Mutating a minibinder against a DUF2931 family protein

The target is a DUF2931 family protein from Xanthomonadales, possibly a single domain of it: MKKNGTLLLMVGLLAACATGTAKAKLPYDAWYLGFFAPPHMDVWVETADVEDINGVIAIRAGGGATSVARSGDPRGWPGNPVGGGREVRGTDLPKRIYVRRQSLVEPQTYRVTLEIPQRARDLMLSKVASDRVPDQLHYRNLLIVGLAPGGVAKAWVRSQSNQPIEVLCQQAEIEPKGPSQGLMGGRYAYSLKQLEPSTQEYVSKKKIPYESWKCPVTVDR

The starting minibinder is: MLTKEEKVYEKVKEFLEKKGVTKEFVIIDPEPGEFDASELYGVPDEEFNKAYEEIYKEVFGNE

In silico complex, binder last:
């Protein structure tokens, strides 16, 4: 490693004069990837892995339970989506995000590769005035993903305090191997009776409103 | 001296290099989990997940 690292450093230092601006740094140290589910519609994220626009992979960019409200109407998408998640550091802006997750209330395991559009990346480089403190500017460096029953994934770009802007909606496919793709010894293969009591009560009395989250029909490709 | 997180990174990098994978990566959360190594690296998922768990245990296993 020292020999290779030294050679790379020497070439980088000498050639860096020619390519010093080849990869512009982001105007922030990290961007944020957050996940949520509609109220009561619990999700377990098995993995979220990010490929940036330069092909660099950020692994373990997500995992575990999403943010989910224990009260309220699950139908539709919230006007101000937020989600628990992780800061993505050491990469550029996302090109693709692979997500495999369990919808715990159906139950069903889904997988999807979110194709992040250029519009989303353009928005993530923009600044907006804070609604609360108008002379403060904040980058829209938060990417928030909602994960609904039926395999729907929708994403918004936002700043800390500003109204989110929807940037994609995609239909995931069923993961035919089921929870954890049949791996992990069943450790993370959740059943309905392991859910919070309030969620169990809700789903025992209500039907899952699958139609309320559907992506718009795409007419051109 | 490397942090525990950096030790996990270096060992994962060594594993991938032995598989012929030199694609650049970072680890956002070093805790073991599930990976889609077949899509990301062309390495069987079970093999990568097992190696990762062993690496994590080696570095963090006495905590």
């Amino acid at each position: 490693m020292k020999k290779n690292g030294t050679l790379l450093l020497m070439v980088g230092l000498l050639a860096a004069c020619a390519t010093g601006t080849a990869k512009a740094k982001l105007p922030y140290d990290a961007w944020y990837l957050g996940f949520f589910a509609p109220p009561h519609m619990d999700v377990w994220v098995e993995t979220a892995d990010v490929e940036d626009i330069n092909g660099v992979i950020a692994i373990r960019a997500g995992g575990g339970a999403t943010s989910v409200a224990r009260s309220g109407d699950p139908r539709g998408w919230p006007g101000n989506p937020v989600g628990g998640g992780r800061e993505v550091r050491g990469t550029d802006l996302p090109k693709r995000i692979y997500v495999r997750r369990q919808s715990l209330v159906e139950p069903q395991t889904y997988r999807v590769t979110l194709e992040i559009p250029q519009r989303a990346r353009d928005l993530m480089l923009s600044k907006v005035a804070s609604d609360r403190v108008p002379d403060q500017l904040h980058y829209r460096n938060l990417l928030i993903v909602g994960l609904a029953p039926g395999g729907v994934a929708k994403a918004w770009v936002r700043s800390q305090s500003n109204q989110p802007i929807e940037v994609l909606c995609q239909q995931a496919e069923i993961e035919p191997k089921g929870p954890s793709q049949g791996l992990m010894g069943g450790r993370y293969a959740y059943s309905l009776k392991q859910l919070e009591p309030s969620t169990q009560e809700y789903v025992s009395k209500k039907k899952i409103p699958y139609e309320s989250w559907k992506c718009p029909v795409t007419v051109d490709r | 001296m490397l942090t525990k997180e950096e030790k996990v990174y270096e060992k994962v990098k060594e594993f991938l290099e032995k598989k012929g994978v030199t694609k650049e990566f970072v680890i956002i959360d070093p805790e073991p989990g599930e990976f889609d190594a077949s899509e990301l690296y062309g390495v069987p998922d079970e093999e990568f997940n097992k190696a990762y768990e062993e690496i994590y245990k080696e570095v963090f296993g006495n905590e």

Every structure and every effect on binding described here comes from computation, and none has been measured.

The first candidate is D29T. Binder Asp29 sits in a loop, where it rests against target Arg86 and forms a salt bridge with it. With this mutation, predicted binding goes down, so the starting design remains the parent sequence. Thr29 still touches Arg86 and hydrogen-bonds to it, and it adds a backbone-mediated hydrogen bond to target Arg60. Binder Tyr41 and Tyr52 also pick up contacts, while binder Ile28 loses touch with Arg60. The likely trouble is that a neutral hydroxyl is a poorer partner for arginine than a carboxylate.

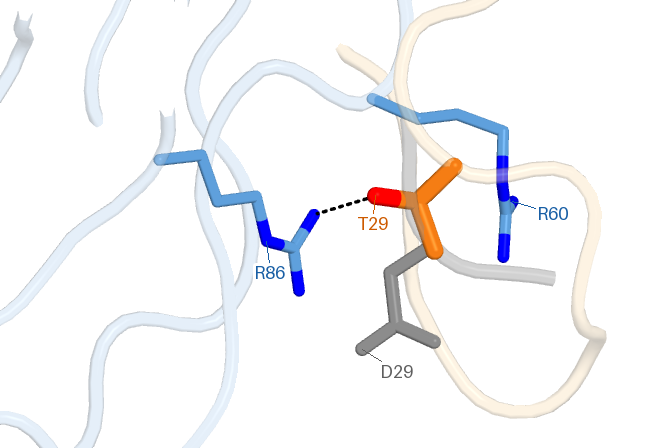
D29T beside target Arg60 and Arg86, with the old side chain in gray, the new one in orange and the target's residues in blue. Each close-up shows one of several predicted models, with close polar atoms joined by dashes; the discussion ignores those that don't recur across predictions.

D29N replaces the same salt-bridging aspartate with its amide. With D29N, the modelled binder appears to hold the target less tightly, and the parent sequence stands. Asn29 lies against target Arg86, but the salt bridge is gone. This is the cleaner comparison, because asparagine keeps nearly the same shape, and it suggests that the negative charge itself is what counts.

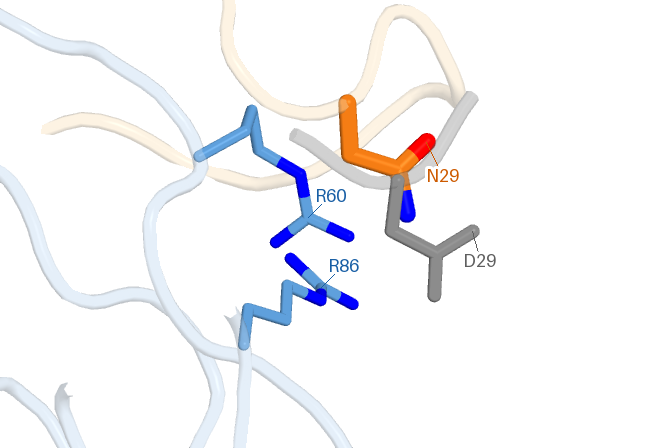
D29N with target Arg60 and Arg86.

E39V falls in the binder's second helix, where Glu39 has no consistent contact with the target. The prediction places it above the parent sequence, and it is carried forward as the new parent. Val39 rests against Tyr98, on a target strand. Elsewhere, binder Glu34 trades its salt bridge to target Arg100 for a backbone-mediated hydrogen bond, and binder Glu6 reaches target Leu14. A small nonpolar side chain probably suits the tyrosine ring better, and removing an acid may also help on a face that carries target Asp49 and Glu51.

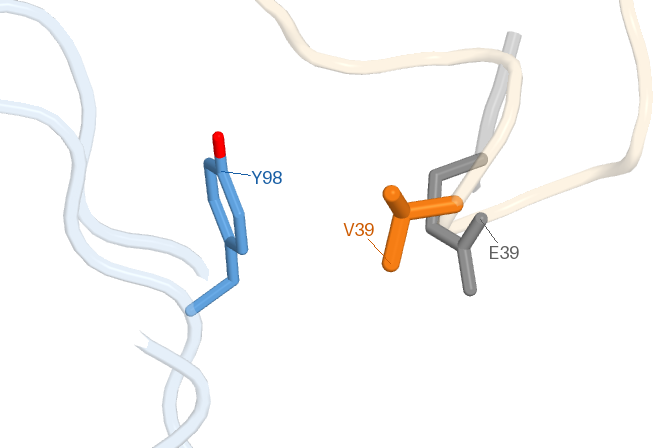
E39V with target Tyr98.

I28W changes a loop residue just past the binder's strand. Ile28 nestles among target Ala58, Arg60, Ala61, Arg86 and Val88, and its backbone hydrogen-bonds to that of target Ile59. The candidate is predicted to underperform the parent sequence by a wide margin and is dropped. No reliable placement on the target emerges, so we cannot read off new contacts. My inference is that the indole is too large for a recess that fits isoleucine, and that forcing it in would disturb the adjoining backbone pairing.

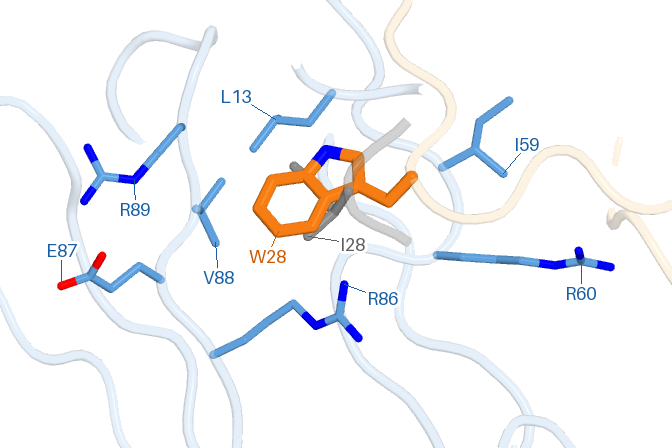
I28W among target Leu13, Ile59, Arg60, Arg86, Glu87, Val88 and Arg89.

D29P returns to binder Asp29, which in the current parent forms salt bridges with both target Arg60 and Arg86. The computed result for binding is a large loss, and the aspartate stays. The binding mode is too uncertain to interpret. Like threonine and asparagine, proline gives up the charge. It also removes the backbone NH and restricts the loop next to Ile28, which could explain why it fares worse than they do.

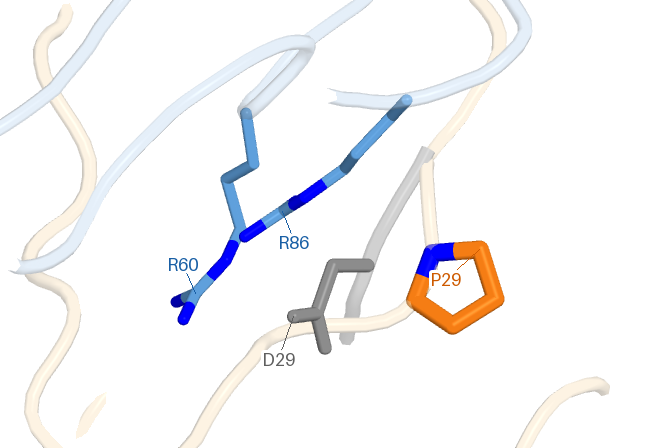
D29P with target Arg60 and Arg86.

F35Q alters a binder loop residue whose ring lies against target Ile59 and Arg60. Predicted binding drops sharply, and the mutation is not kept. Here too the candidate finds no dependable position on the target. Phenylalanine offers a broad nonpolar face to the isoleucine and to the arginine side chain, and a flexible polar glutamine presumably cannot replace it.

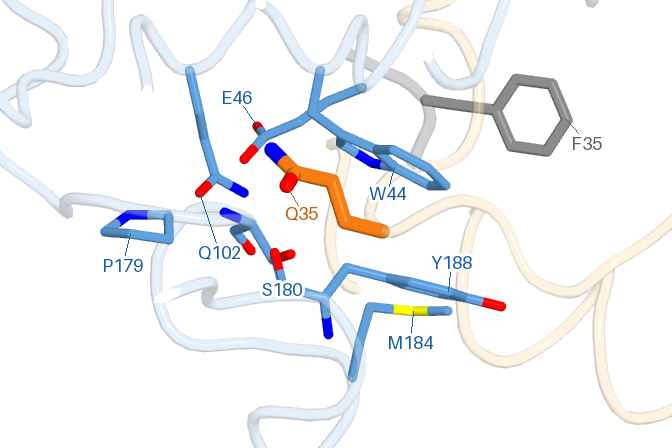
F35Q, superimposed on the parent's binding position, with target Trp44, Glu46, Gln102, Pro179, Ser180, Met184 and Tyr188.

F25M lies in the binder's strand, where Phe25 sits against target Ile57. With methionine there, the binder is predicted to bind far less tightly, so the parent sequence is unchanged. The binder shifts on the target, and Met25 touches both Ile57 and Ile59. Binder Glu34 regains its salt bridge to target Arg100, binder Asp36 hydrogen-bonds to target Gln181, and binder Glu6 leaves target Leu14. These contacts do not account for the loss. Perhaps the rigid ring seats the strand in a way that methionine cannot.

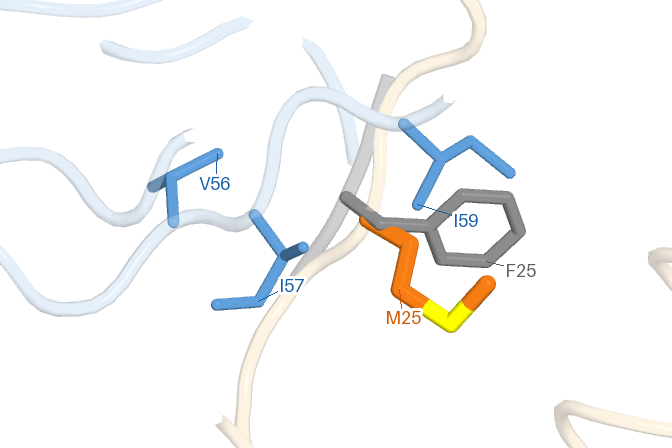
F25M with target Val56, Ile57 and Ile59.

E24L changes the loop residue leading into that strand. Binder Glu24 touches target Val56 and makes a main-chain hydrogen bond with target Ile57. The computed ranking puts this candidate far below the parent sequence, and it is set aside. Leu24 preserves both interactions, and the only contact lost is between binder Glu34 and target Glu46. Leucine beside valine looks attractive on paper, and the contacts leave the size of the penalty unexplained.

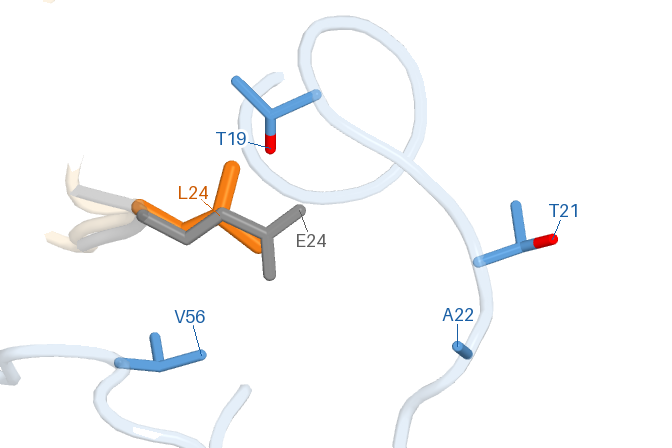
E24L with target Thr19, Thr21, Ala22 and Val56.

K23V moves back one residue in the same binder loop, to a lysine that leans against target Ile57. In predicted binding it falls well short of the parent sequence, which is retained. The complex is not modelled with enough certainty to assign contacts. Lysine can lay its methylene groups on a nonpolar surface while keeping its charge in water. Valine may be too short to do that, or its branching may disfavor the shape of the loop.

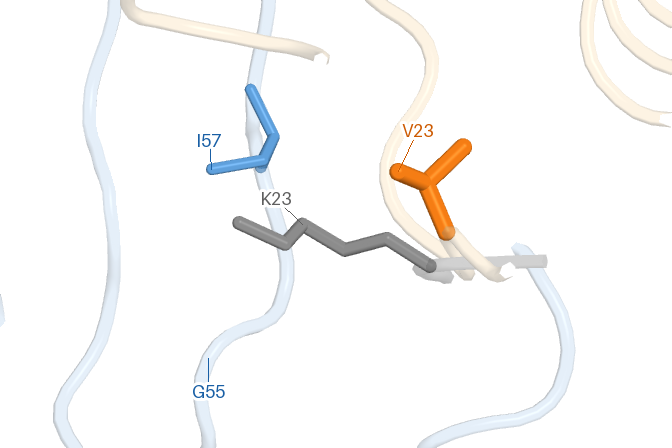
K23V, superimposed on the parent's binding position, with target Gly55 and Ile57.

E24I puts a beta-branched side chain in place of binder Glu24, the neighbor of target Val56 and backbone partner of target Ile57. The result is a large predicted loss in binding, and Glu24 is kept. Unlike the leucine candidate, this one has no well-defined place on the target. Both aliphatic replacements fare badly, which hints that the position prefers a polar side chain. Branching near the backbone may add a further difficulty.

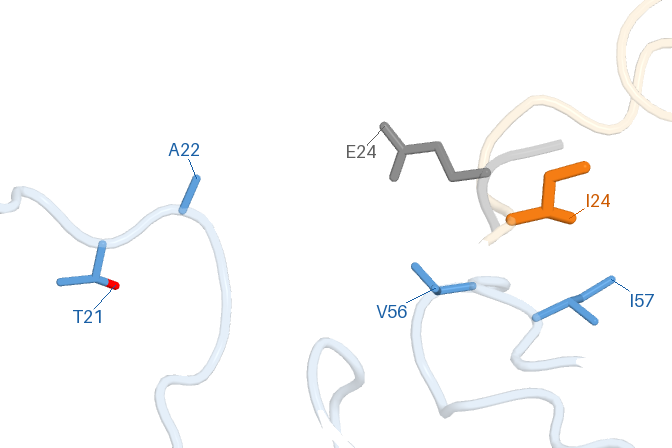
E24I with target Thr21, Ala22, Val56 and Ile57.

L40F sits in the binder's second helix, next to Val39. In the parent sequence, Leu40 touches only target Asp49. Predicted binding rises substantially, and this candidate becomes the parent, with Val39 retained. Phe40 keeps the Asp49 contact and extends to target Glu51, Ile57 and Tyr98. The binder shifts as well: its Phe25 reaches target Ile59 while its Ile27 leaves that residue, its Val26 meets target Gly90, and its Glu34 exchanges a backbone-mediated hydrogen bond to target Arg100 for one to Thr47. The larger, flatter ring probably covers a stretch of the target's strands that leucine leaves underfilled.

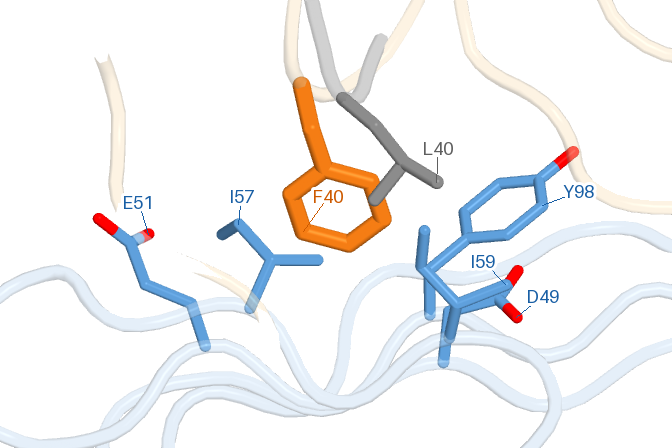
L40F among target Asp49, Glu51, Ile57, Ile59 and Tyr98.

E24K reverses the charge of binder Glu24, which still touches target Val56 and pairs its backbone with target Ile57. With E24K, the modelled binder appears to bind less tightly than the new parent, and the mutation is dropped. Lys24 keeps both interactions and adds a contact with target Thr21, with some repositioning of the binder. The penalty is milder than those of leucine and isoleucine, although they were compared with an earlier parent. That fits a preference for a long polar side chain, but the contacts do not show why glutamate does best.

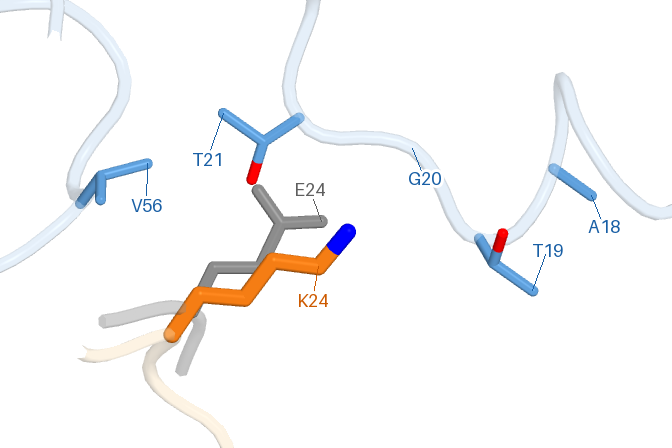
E24K with target Ala18, Thr19, Gly20, Thr21 and Val56.

Y9H is in the binder's first helix, where Tyr9 makes no lasting contact with the target. The prediction ranks it far beneath the parent sequence, so tyrosine stays. His9 does not engage the target either, yet the interface changes. Binder Phe35 leaves target Asp49 and Ile57 for Arg60, binder Lys23 touches target Ile57, and binder Phe40 touches target Arg96. The effect seems indirect, and Tyr9 may support the fold that presents the binding residues.

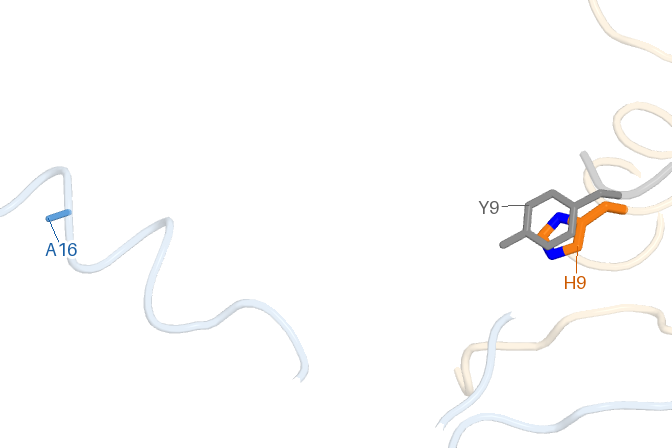
Y9H with target Ala16.

Y41H makes the same substitution in the second helix, where binder Tyr41 rests against target Ile57. This candidate is predicted to underperform the parent sequence badly and is not carried forward. His41 has no stable target contact, and the binder moves. Binder Glu34 loses its hydrogen bonds to target Thr47 and Ser180 and its salt bridge to Arg100, coming to lie against target Trp44 and Tyr188, while binder Phe35 meets Ser180. The smaller, more polar ring probably fails to hold the helix against Ile57, with consequences for the preceding loop.

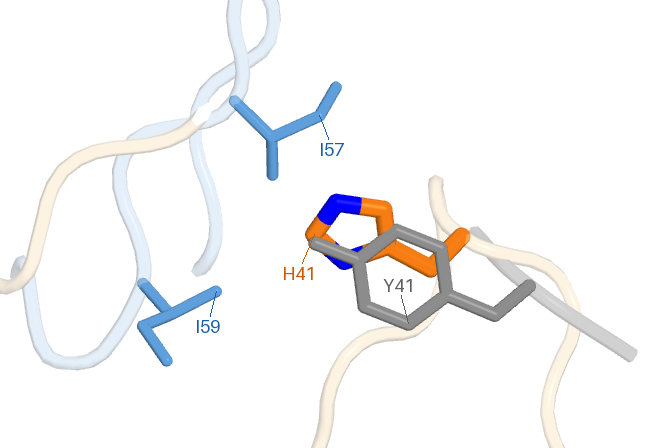
Y41H with target Ile57 and Ile59.

E24L now appears on the parent carrying Phe40, again replacing the glutamate that touches target Val56 and bonds through its backbone to target Ile57. The computed outcome is a large loss in binding, and the parent sequence stands. Leu24 again keeps both interactions, though the binder's position changes. The contacts still offer no clear explanation, but seeing the penalty in both backgrounds strengthens the case against leucine here.

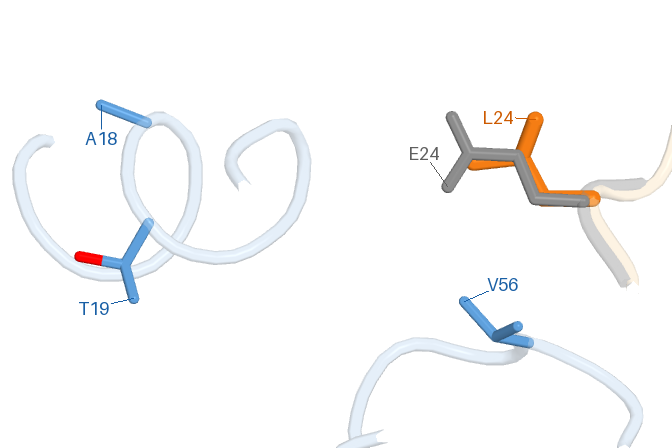
E24L with target Ala18, Thr19 and Val56.

The best design is therefore E39V+L40F, which has a confidently modelled interface and is predicted to bind far better than the starting design. Its sequence is: MLTKEEKVYEKVKEFLEKKGVTKEFVIIDPEPGEFDASVFYGVPDEEFNKAYEEIYKEVFGNE

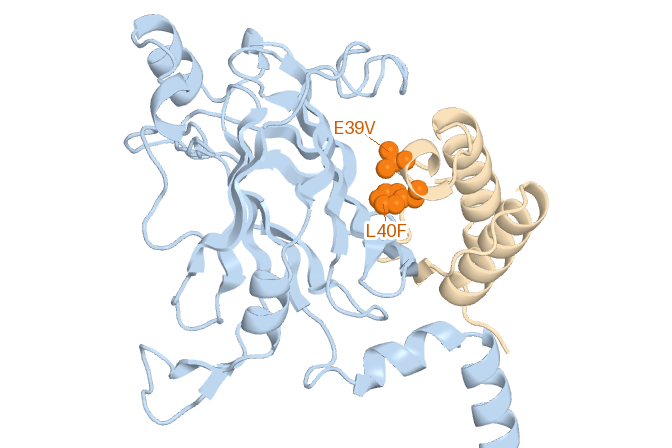
The whole final complex, with the target in pale blue, the binder in pale orange and the mutated side chains, Val39 and Phe40, as orange spheres.

For this target, the predictions favor a binder that pairs its backbone with the strand bearing Ile57 and Ile59, here through binder Glu24, Val26 and Ile28. They favor aromatic cover over those isoleucines, supplied by binder Phe25, Phe35, Phe40 and Tyr41. Both gains come in the binder's second helix, with a small nonpolar residue at 39 against target Tyr98 and a phenyl ring at 40 spanning target Asp49, Glu51, Ile57 and Tyr98. Binder position 28 suits a compact aliphatic side chain, and position 29 an acid facing target Arg86. Binder Glu34 and Asp36 form salt bridges with target Arg100 in the final model, though neither is tested by mutation.

The predictions argue against great bulk at binder position 28, loss of the charge at 29, and smaller or more flexible replacements for the rings at 25, 35 and 41. They also favor keeping Lys23 and Glu24 over aliphatic substitutes, even though these residues border nonpolar target side chains, and keeping Tyr9, which seems to matter without touching the target.